# Fitting a helical minibinder to Fmp46p

A surface that mixes oily side chains, exposed backbone and positive charge poses a chemical problem: its partner must cover the hydrocarbon without stranding polar groups away from water. Fmp46p from Zygosaccharomyces presented such a site, spread over a helix, a strand and neighbouring loops.

Target sequence: MSLFRSLQHQPRVITLFTHSLQQNSSQRILESLRANTSGEFKLELVSKFPTLDQLRYMQSVNPTILLAQVPNVKSLLAKPSHDSIFHSELEKCVKGGQWNPSSSMWVDWEKQRMGNERYE

Starting binder, 89 residues: NSPYSIEEQVEMTAESIDYIFSLERKGKDPNEIIPVVKEALKKAQAALKEAENLGSSDAPQLELEIQYLKILLKEQRAKAARKAASGLQ

The predicted pose of the binder on its target:
């Protein structure tokens, strides 16, 4: 959905996967993304758990960051793409232990970068 | 009720956020940005109320967008106040 559409309609998309912007860690990430001057991009906010295709991509980019944000990522990568987790709200994933509530995760799809700290 | 579906209203809110972001990157005067943020926030809050009444699964995405718009509004108001205090009008 979002990645394919974003590449067709915008030069670059950075996606912020977050269950809430009320915590300081998420706000620090958001502030750094808004202050970024490295080029034009569209900021996409997403309240839903990544799709299986997105998880596979993230695993190839930075498995350490992904594991920190998604503690059970190994078992999730083995699931079918239609598993309900890939349609789940991040708030529910926090309650189920599938999403680390102490941070959020940004992905710069075009530059093949991701993180759970300030964008740089 | 809006003539647009909740999903469409989520997308329209995201487009407004993208537009506001583009205004910030262009260095627009915060006093010009504030009304744009306020209108987007008003529409998003109405959409959330509708989504909650309908039991829409898109309500959490709207809540996230509203949280962002409130942050933007607070920050633009702070920038406007600093500009007024510094005499850079």
């Amino acid at each position: 959905m979002s990645l394919f559409r974003s590449l067709q309609h915008q030069p670059r998309v950075i996606t912020l996967f977050t269950h809430s912007l009320q915590q300081n860690s998420s706000q620090r990430i958001l502030e750094s993304l808004r202050a970024n001057t490295s080029g034009e991009f569209k900021l996409e906010l997403v309240s839903k758990f990544p799709t299986l295709d997105q998880l596979r991509y993230m695993q190839s980019v930075n498995p350490t960051i992904l594991l920190a944000q998604v503690p059970n990522v190994k078992s999730l990568l083995a699931k079918p793409s239609h598993d309900s987790i890939f349609h789940s709200e991040l708030e529910k994933c926090v309650k189920g232990g599938q999403w680390n509530p102490s941070s959020s995760m940004w992905v710069d799809w075009e530059k093949q970068r991701m993180g759970n700290e300030r964008y740089e | 009720n809006s003539p647009y579906s909740i999903e469409e209203q989520v997308e329209m809110t995201a487009e407004s956020i993208d537009y506001i972001f583009s205004l910030e990157r262009k260095g627009k005067d915060p006093n010009e940005i504030i009304p744009v943020v306020k209108e987007a926030l008003k529409k998003a809050q109405a959409a959330l109320k509708e989504a909650e009444n309908l039991g829409s699964s898109d309500a959490p995405q709207l809540e996230l967008e509203i949280q962002y718009l409130k942050i933007l509004l607070k920050e633009q108001r702070a920038k406007a106040a600093r500009k007024a205090a510094s005499g850079l009008q």

Every structure and binding effect described here was a computational prediction, not a measurement. Each mutant was built from, and compared with, the best binder so far, called the working design. Replacements were always in the binder, and target residues are identified as such.

## The third helix and its neighbours

Binder Gln67 hydrogen-bonded to the backbone of target Leu21 and lay against target Gln22. When p.Gln67Tyr was put into the binder, predicted affinity fell. The tyrosine touched both residues and bonded to target Gln27, but the backbone bond disappeared, suggesting that a ring substituted poorly for the amide.

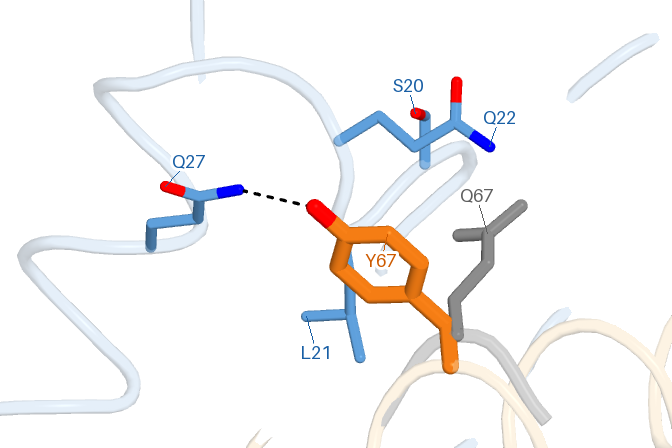
p.Gln67Tyr near target Leu21, Gln22 and Gln27, with the old side chain gray, the new one orange and target residues blue. The close-ups each come from a single predicted structure, whose polar contacts are dashed; the text counts only contacts that most of the models share.

The mutant p.Pro60Arg/p.Gln61Glu/p.Leu64Asp altered a proline against target Glu89, a glutamine bonded to target Leu45 and Ser47, and a leucine nestled among target Thr18, Ser20, Leu21, Leu45, Val46 and Ser47. Its computed effect on binding was severely detrimental, and no reliable complex emerged. Burying a carboxylate in the leucine's place was one plausible cause.

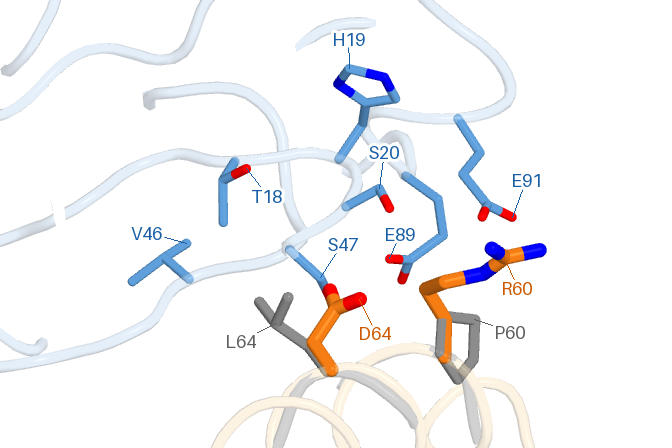
p.Pro60Arg/p.Leu64Asp laid onto the earlier pose, near target Thr18, Val46 and Glu89.

In p.Glu24Gln/p.Arg25Gln/p.Gln67Glu, the original residues had supplied a salt bridge to target Arg34 and hydrogen bonds to the target backbone at Asn36, Gly39 and Leu21. With these replacements, affinity was expected to decrease sharply. The binder's placement became uncertain, perhaps because several polar anchors changed together.

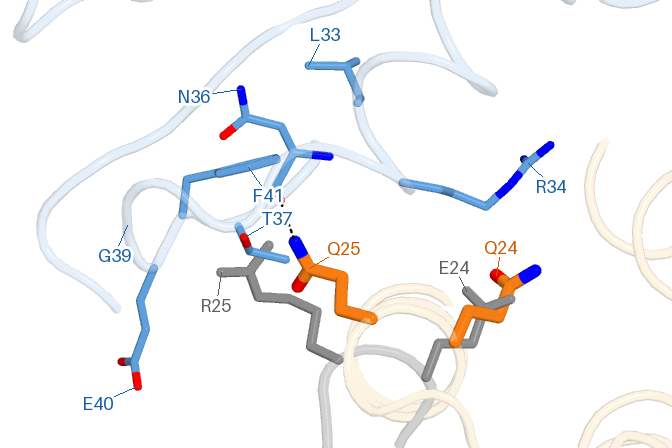
p.Glu24Gln/p.Arg25Gln near target Arg34, Asn36 and Gly39.

The mutant p.Gln67Phe/p.Tyr68Thr/p.Ile71Tyr replaced the backbone-bonding glutamine, a tyrosine covering target Leu21, Leu30, Arg34, Leu43 and Leu45, and an isoleucine against target Gln27. Compared with the working design, it was predicted to reduce affinity greatly. No dependable pose was found; threonine may have been too small to cover the leucines.

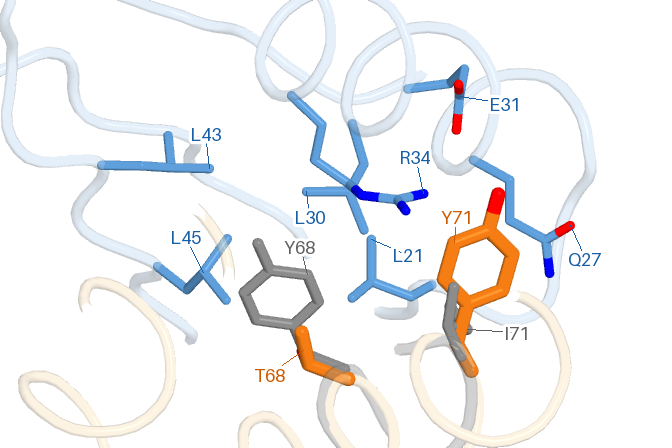
p.Tyr68Thr/p.Ile71Tyr near target Leu21, Gln27, Leu30 and Leu45.

## The first helix and the periphery

Binder Asp18 rested against target Lys42, and p.Asp18Glu/p.Glu24Asp/p.Arg25Glu changed it along with the partners of target Arg34, Asn36 and Gly39. There was reason to expect much weaker binding. The complex was too uncertain to interpret, although acidic Glu25 could hardly have donated the arginine's hydrogen bonds.

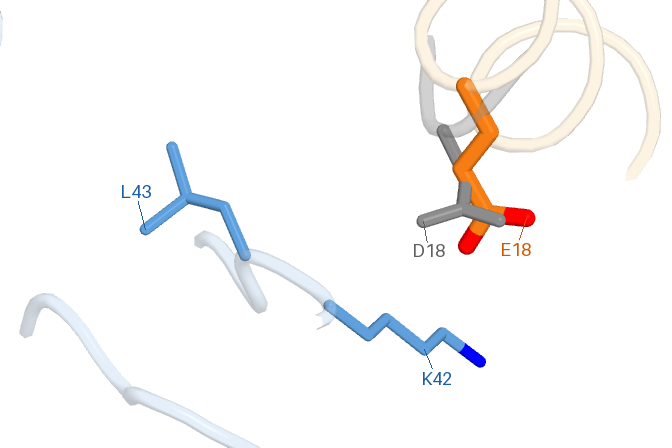
p.Asp18Glu near target Lys42 and Leu43.

The replacement p.Glu11Gln neutralized a residue with no steady target contact. Modelled binding was essentially unaffected. The glutamine only grazed target Leu3, and the starting binder remained the working design.

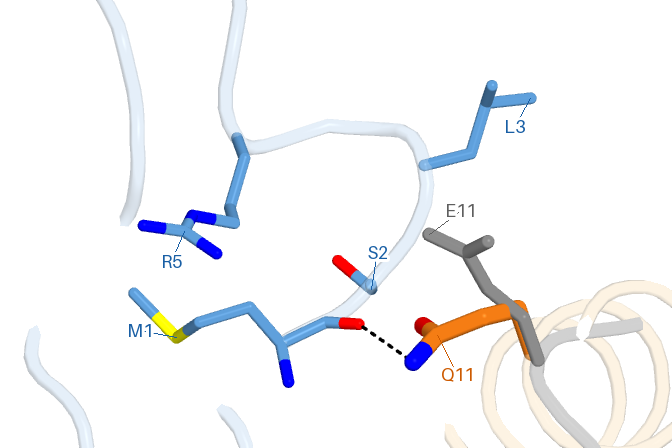
p.Glu11Gln near target Met1, Ser2, Leu3 and Arg5.

Leu54, on the binder's second helix, also lacked a steady target contact. When p.Leu54Glu was introduced, predicted affinity rose greatly, and this mutant became the working design. The glutamate made no steady contact either, so the interface offered no explanation.

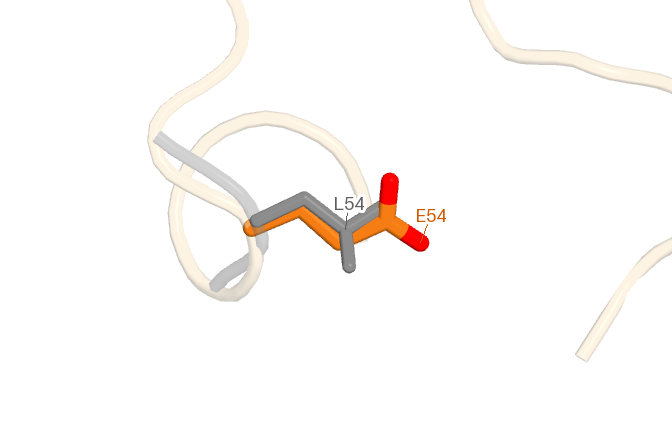
p.Leu54Glu, with no target residue close enough to draw.

## The target strand and adjoining loops

The replacement p.Asp18Asn turned the carboxylate beside target Lys42 into an amide. Its computed effect on binding was favorable, and it was carried forward. Asn18 kept that contact and hydrogen-bonded to the backbone of target Leu43, while binder Phe21 gained contacts with target Leu33 and Leu43. An amide can donate a hydrogen bond where a carboxylate cannot, which probably helped.

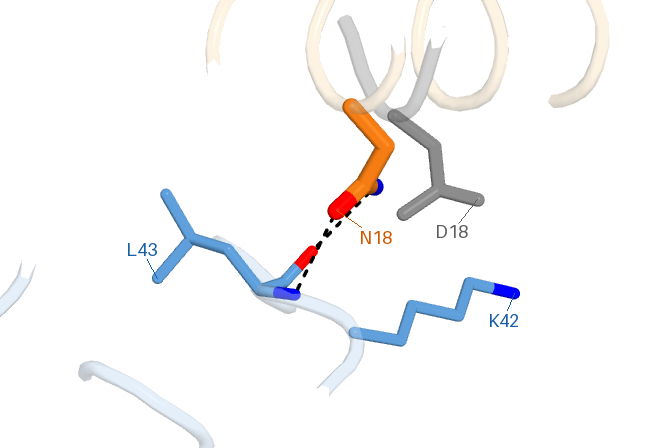
p.Asp18Asn near target Lys42 and Leu43.

Next, p.Asn18Gln lengthened that amide side chain beside target Lys42 and Leu43 by one carbon. Affinity was expected to decrease. The backbone bond survived, but packing against target Leu43 was lost, as was binder Phe21's contact with target Leu33. Fit therefore seemed to matter alongside the bond.

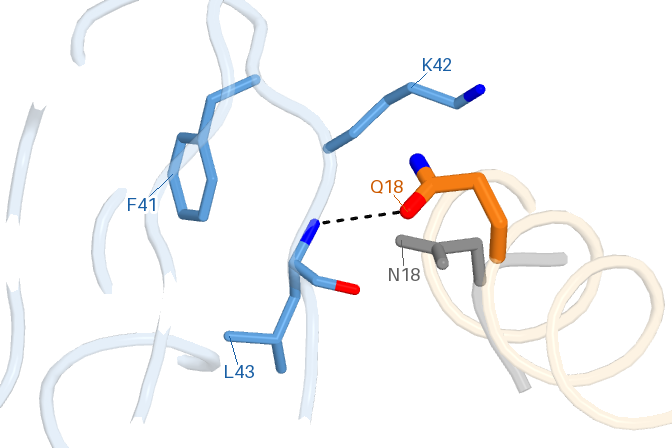
p.Asn18Gln near target Phe41, Lys42 and Leu43.

The mutant p.Glu24Ile/p.Gln61Met/p.Tyr68Gln replaced a salt bridge to target Arg34, the amide bonded to target Leu45 and Ser47, and the ring over the target leucines. Relative to the working design, it was predicted to reduce affinity drastically. No trustworthy pose remained, plausibly because each position had lost chemistry matching its surroundings.

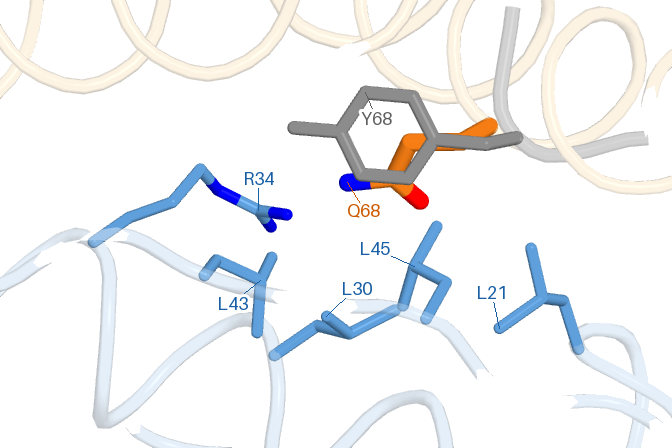
p.Tyr68Gln near target Leu21, Leu30, Leu43 and Leu45.

Before p.Phe21Ile/p.Glu24Trp/p.Pro60His, the phenylalanine touched target Leu33, Arg34, Phe41 and Leu43, the glutamate paired with target Arg34, and the proline met target Glu89. There was reason to expect weaker binding from this mutant. Trp24 lay against target Arg34 and Ala35, and His60 bonded to target Glu91, but Ile21 scarcely reached the target. The gains apparently did not offset the lost packing and salt bridge.

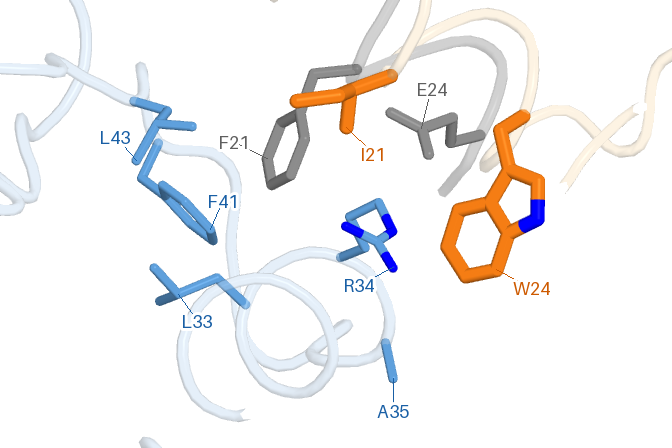
p.Phe21Ile/p.Glu24Trp near target Leu33, Arg34, Ala35 and Leu43.

The mutant p.Asn18Asp/p.Phe21Asn/p.Arg25Trp changed the amide bonded to target Leu43, the same phenylalanine, and an arginine that touched target Arg34 and Phe41 and bonded to the adjacent loop backbone. Modelled binding improved, and all three replacements entered the working design. Asp18 lost the backbone bond and Asn21 made little contact, but Trp25 lay along target Ser38, Gly39 and Glu40. A flat ring may suit a loop left open by glycine, although its contribution was not isolated.

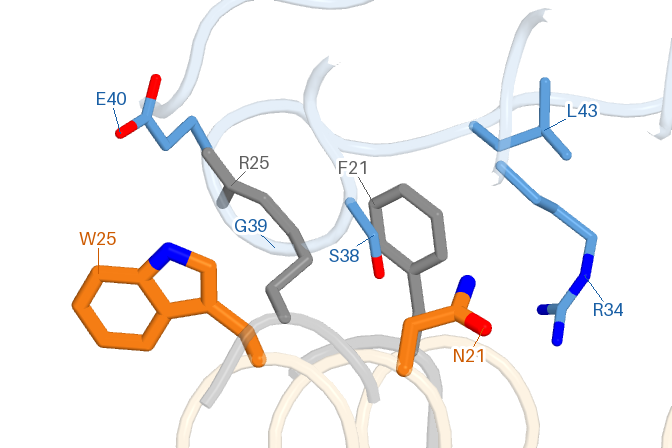
p.Phe21Asn/p.Arg25Trp near target Arg34, Ser38, Gly39 and Glu40, with the old binder laid onto the new pose.

## The target helix and the leucine patch

Binder Glu75 formed a salt bridge with target Arg34. When p.Glu75Trp was put into the binder, predicted affinity held about level, and the glutamate was retained. The tryptophan covered target Leu30, Glu31 and Arg34, so packing may have compensated for the lost ion pair.

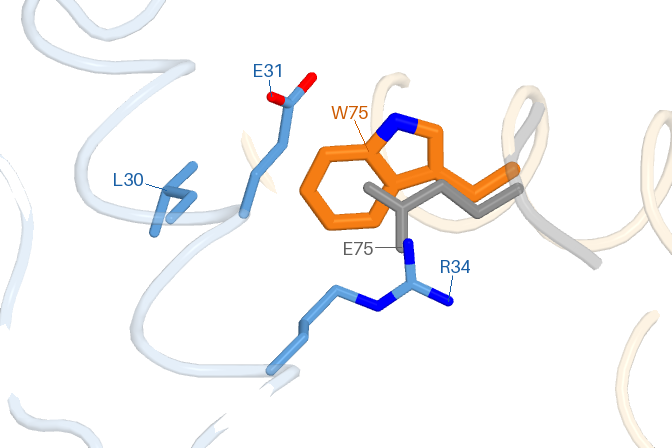
p.Glu75Trp near target Leu30, Glu31 and Arg34.

In p.Pro60Met/p.Tyr68Phe/p.Ile71Phe, the outgoing proline touched target Glu89, the tyrosine covered the leucines and now bonded to target Arg34, and the isoleucine met target Leu30. The computed effect on binding was strongly detrimental. Met60 shifted to target Glu91, Phe68 lost target Leu21 and the hydrogen bond, and Phe71 spread onto target Glu31 and Arg34. Binder Leu64 also lost target Val46, suggesting that the helix sat less snugly.

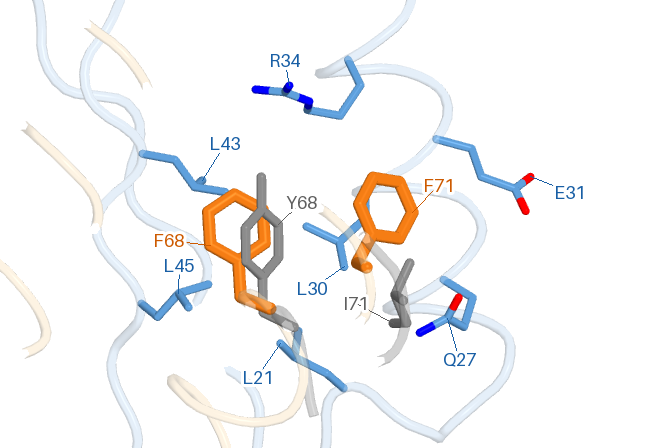
p.Tyr68Phe/p.Ile71Phe near target Leu21, Leu30, Glu31 and Arg34.

With p.Leu64Thr, which shortened the side chain spanning target Thr18, Ser20, Leu21 and Leu45 through Ser47, affinity was expected to decrease. Threonine reached only target Leu21. The hollow apparently needed leucine's nonpolar bulk.

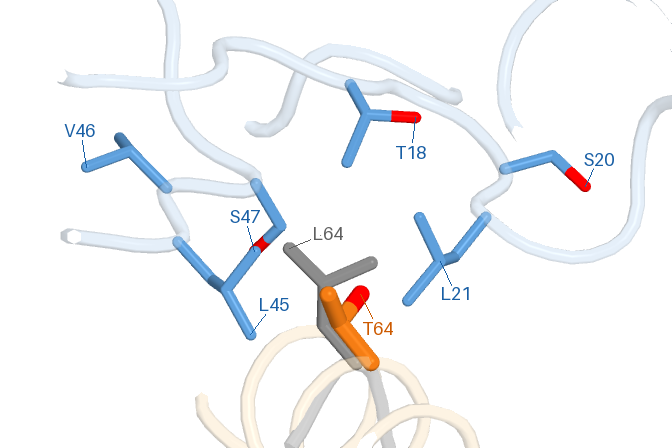
p.Leu64Thr near target Thr18, Leu21, Leu45 and Val46.

## Along the strand from Lys42 to Ser47 of the target

The replacement p.Asp18Arg reversed the charge resting against target Lys42. Compared with the working design, it was predicted to reduce affinity greatly. The arginine still touched the lysine, so repulsion between positive charges was a likely cause.

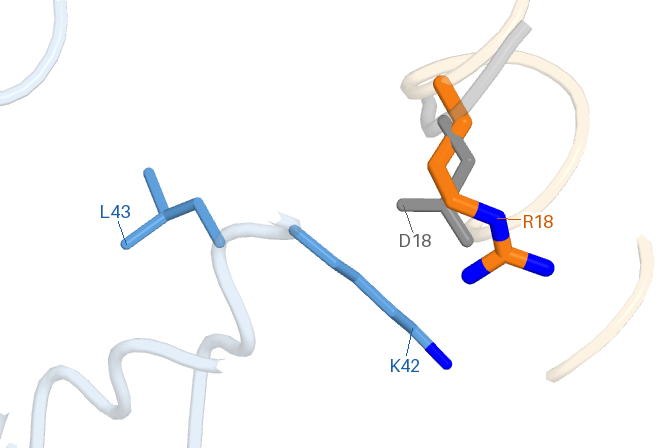
p.Asp18Arg near target Lys42 and Leu43.

The mutant p.Asp18Gly/p.Glu24Ser/p.Tyr68Ala trimmed the side chains facing target Lys42, Arg34 and the leucines. There was reason to expect far weaker binding. No convincing complex formed, probably because so much contact surface had been removed.

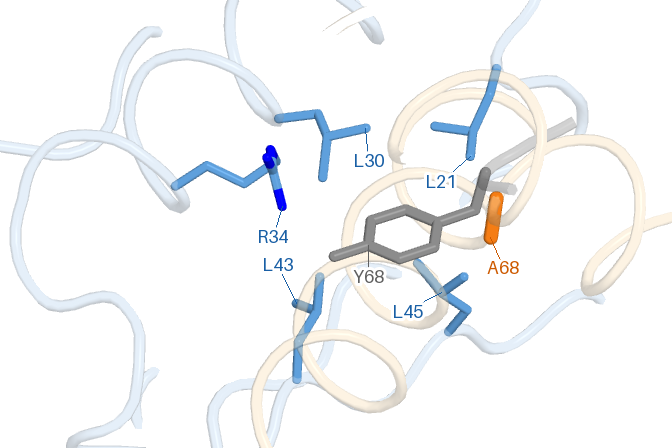
p.Tyr68Ala laid onto the earlier pose, near target Leu21, Leu30 and Leu45.

The mutant p.Asp18Glu/p.Gln61Ser/p.Gln76Tyr changed the neighbour of target Lys42, the amide bonded to target Leu45 and Ser47, and a residue without steady contact. Modelled binding suffered badly. Glu18 gained a salt bridge to target Lys42 and Tyr76 bonded to target Arg34, but Ser61 merely brushed target Ser47. Losing the glutamine's hydrogen bonds may have outweighed both additions.

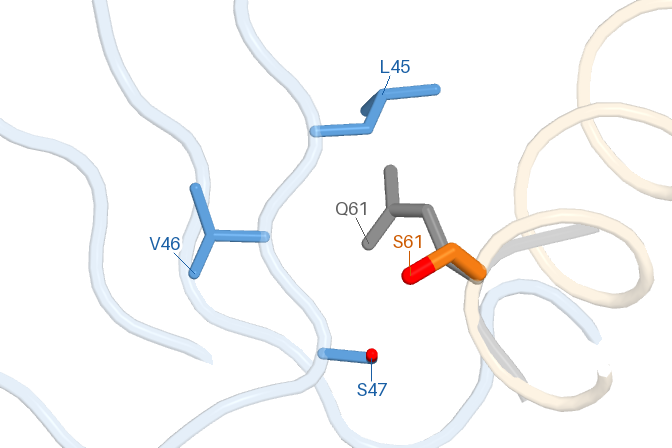
p.Gln61Ser near target Leu45, Val46 and Ser47.

## What the site asked of a binder

The best design carried p.Phe21Asn/p.Arg25Trp/p.Leu54Glu, with Asp18 restored. Its interface was confidently modelled, and it was predicted to bind far better than the starting binder.

Final sequence: NSPYSIEEQVEMTAESIDYINSLEWKGKDPNEIIPVVKEALKKAQAALKEAENEGSSDAPQLELEIQYLKILLKEQRAKAARKAASGLQ

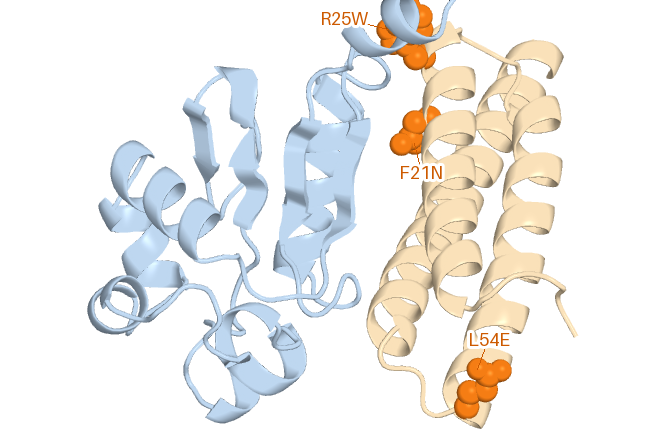
The final complex, with the target pale blue, the binder pale orange and side chains differing from the start as orange spheres.

The predictions favored a nonpolar centre, with binder Leu64 and Tyr68 over the target leucines, flanked by Gln61 and Gln67 bonding to target backbone. On the first helix they favored short Asp or Asn at position 18, Glu24 facing target Arg34, and Trp25 along the loop in company with Asn21. Evidence for positions 21, 24, 25, 61 and 68 came only from combined replacements. Glu54 was strongly favored for reasons the contacts did not reveal, while positions 11 and 75 tolerated the changes tried.

The predictions argued against shrinking the central side chains, exchanging the backbone-bonding glutamines of the third helix, and placing positive charge beside target Lys42. New contacts were no assurance of better predicted binding when established ones were given up to make them.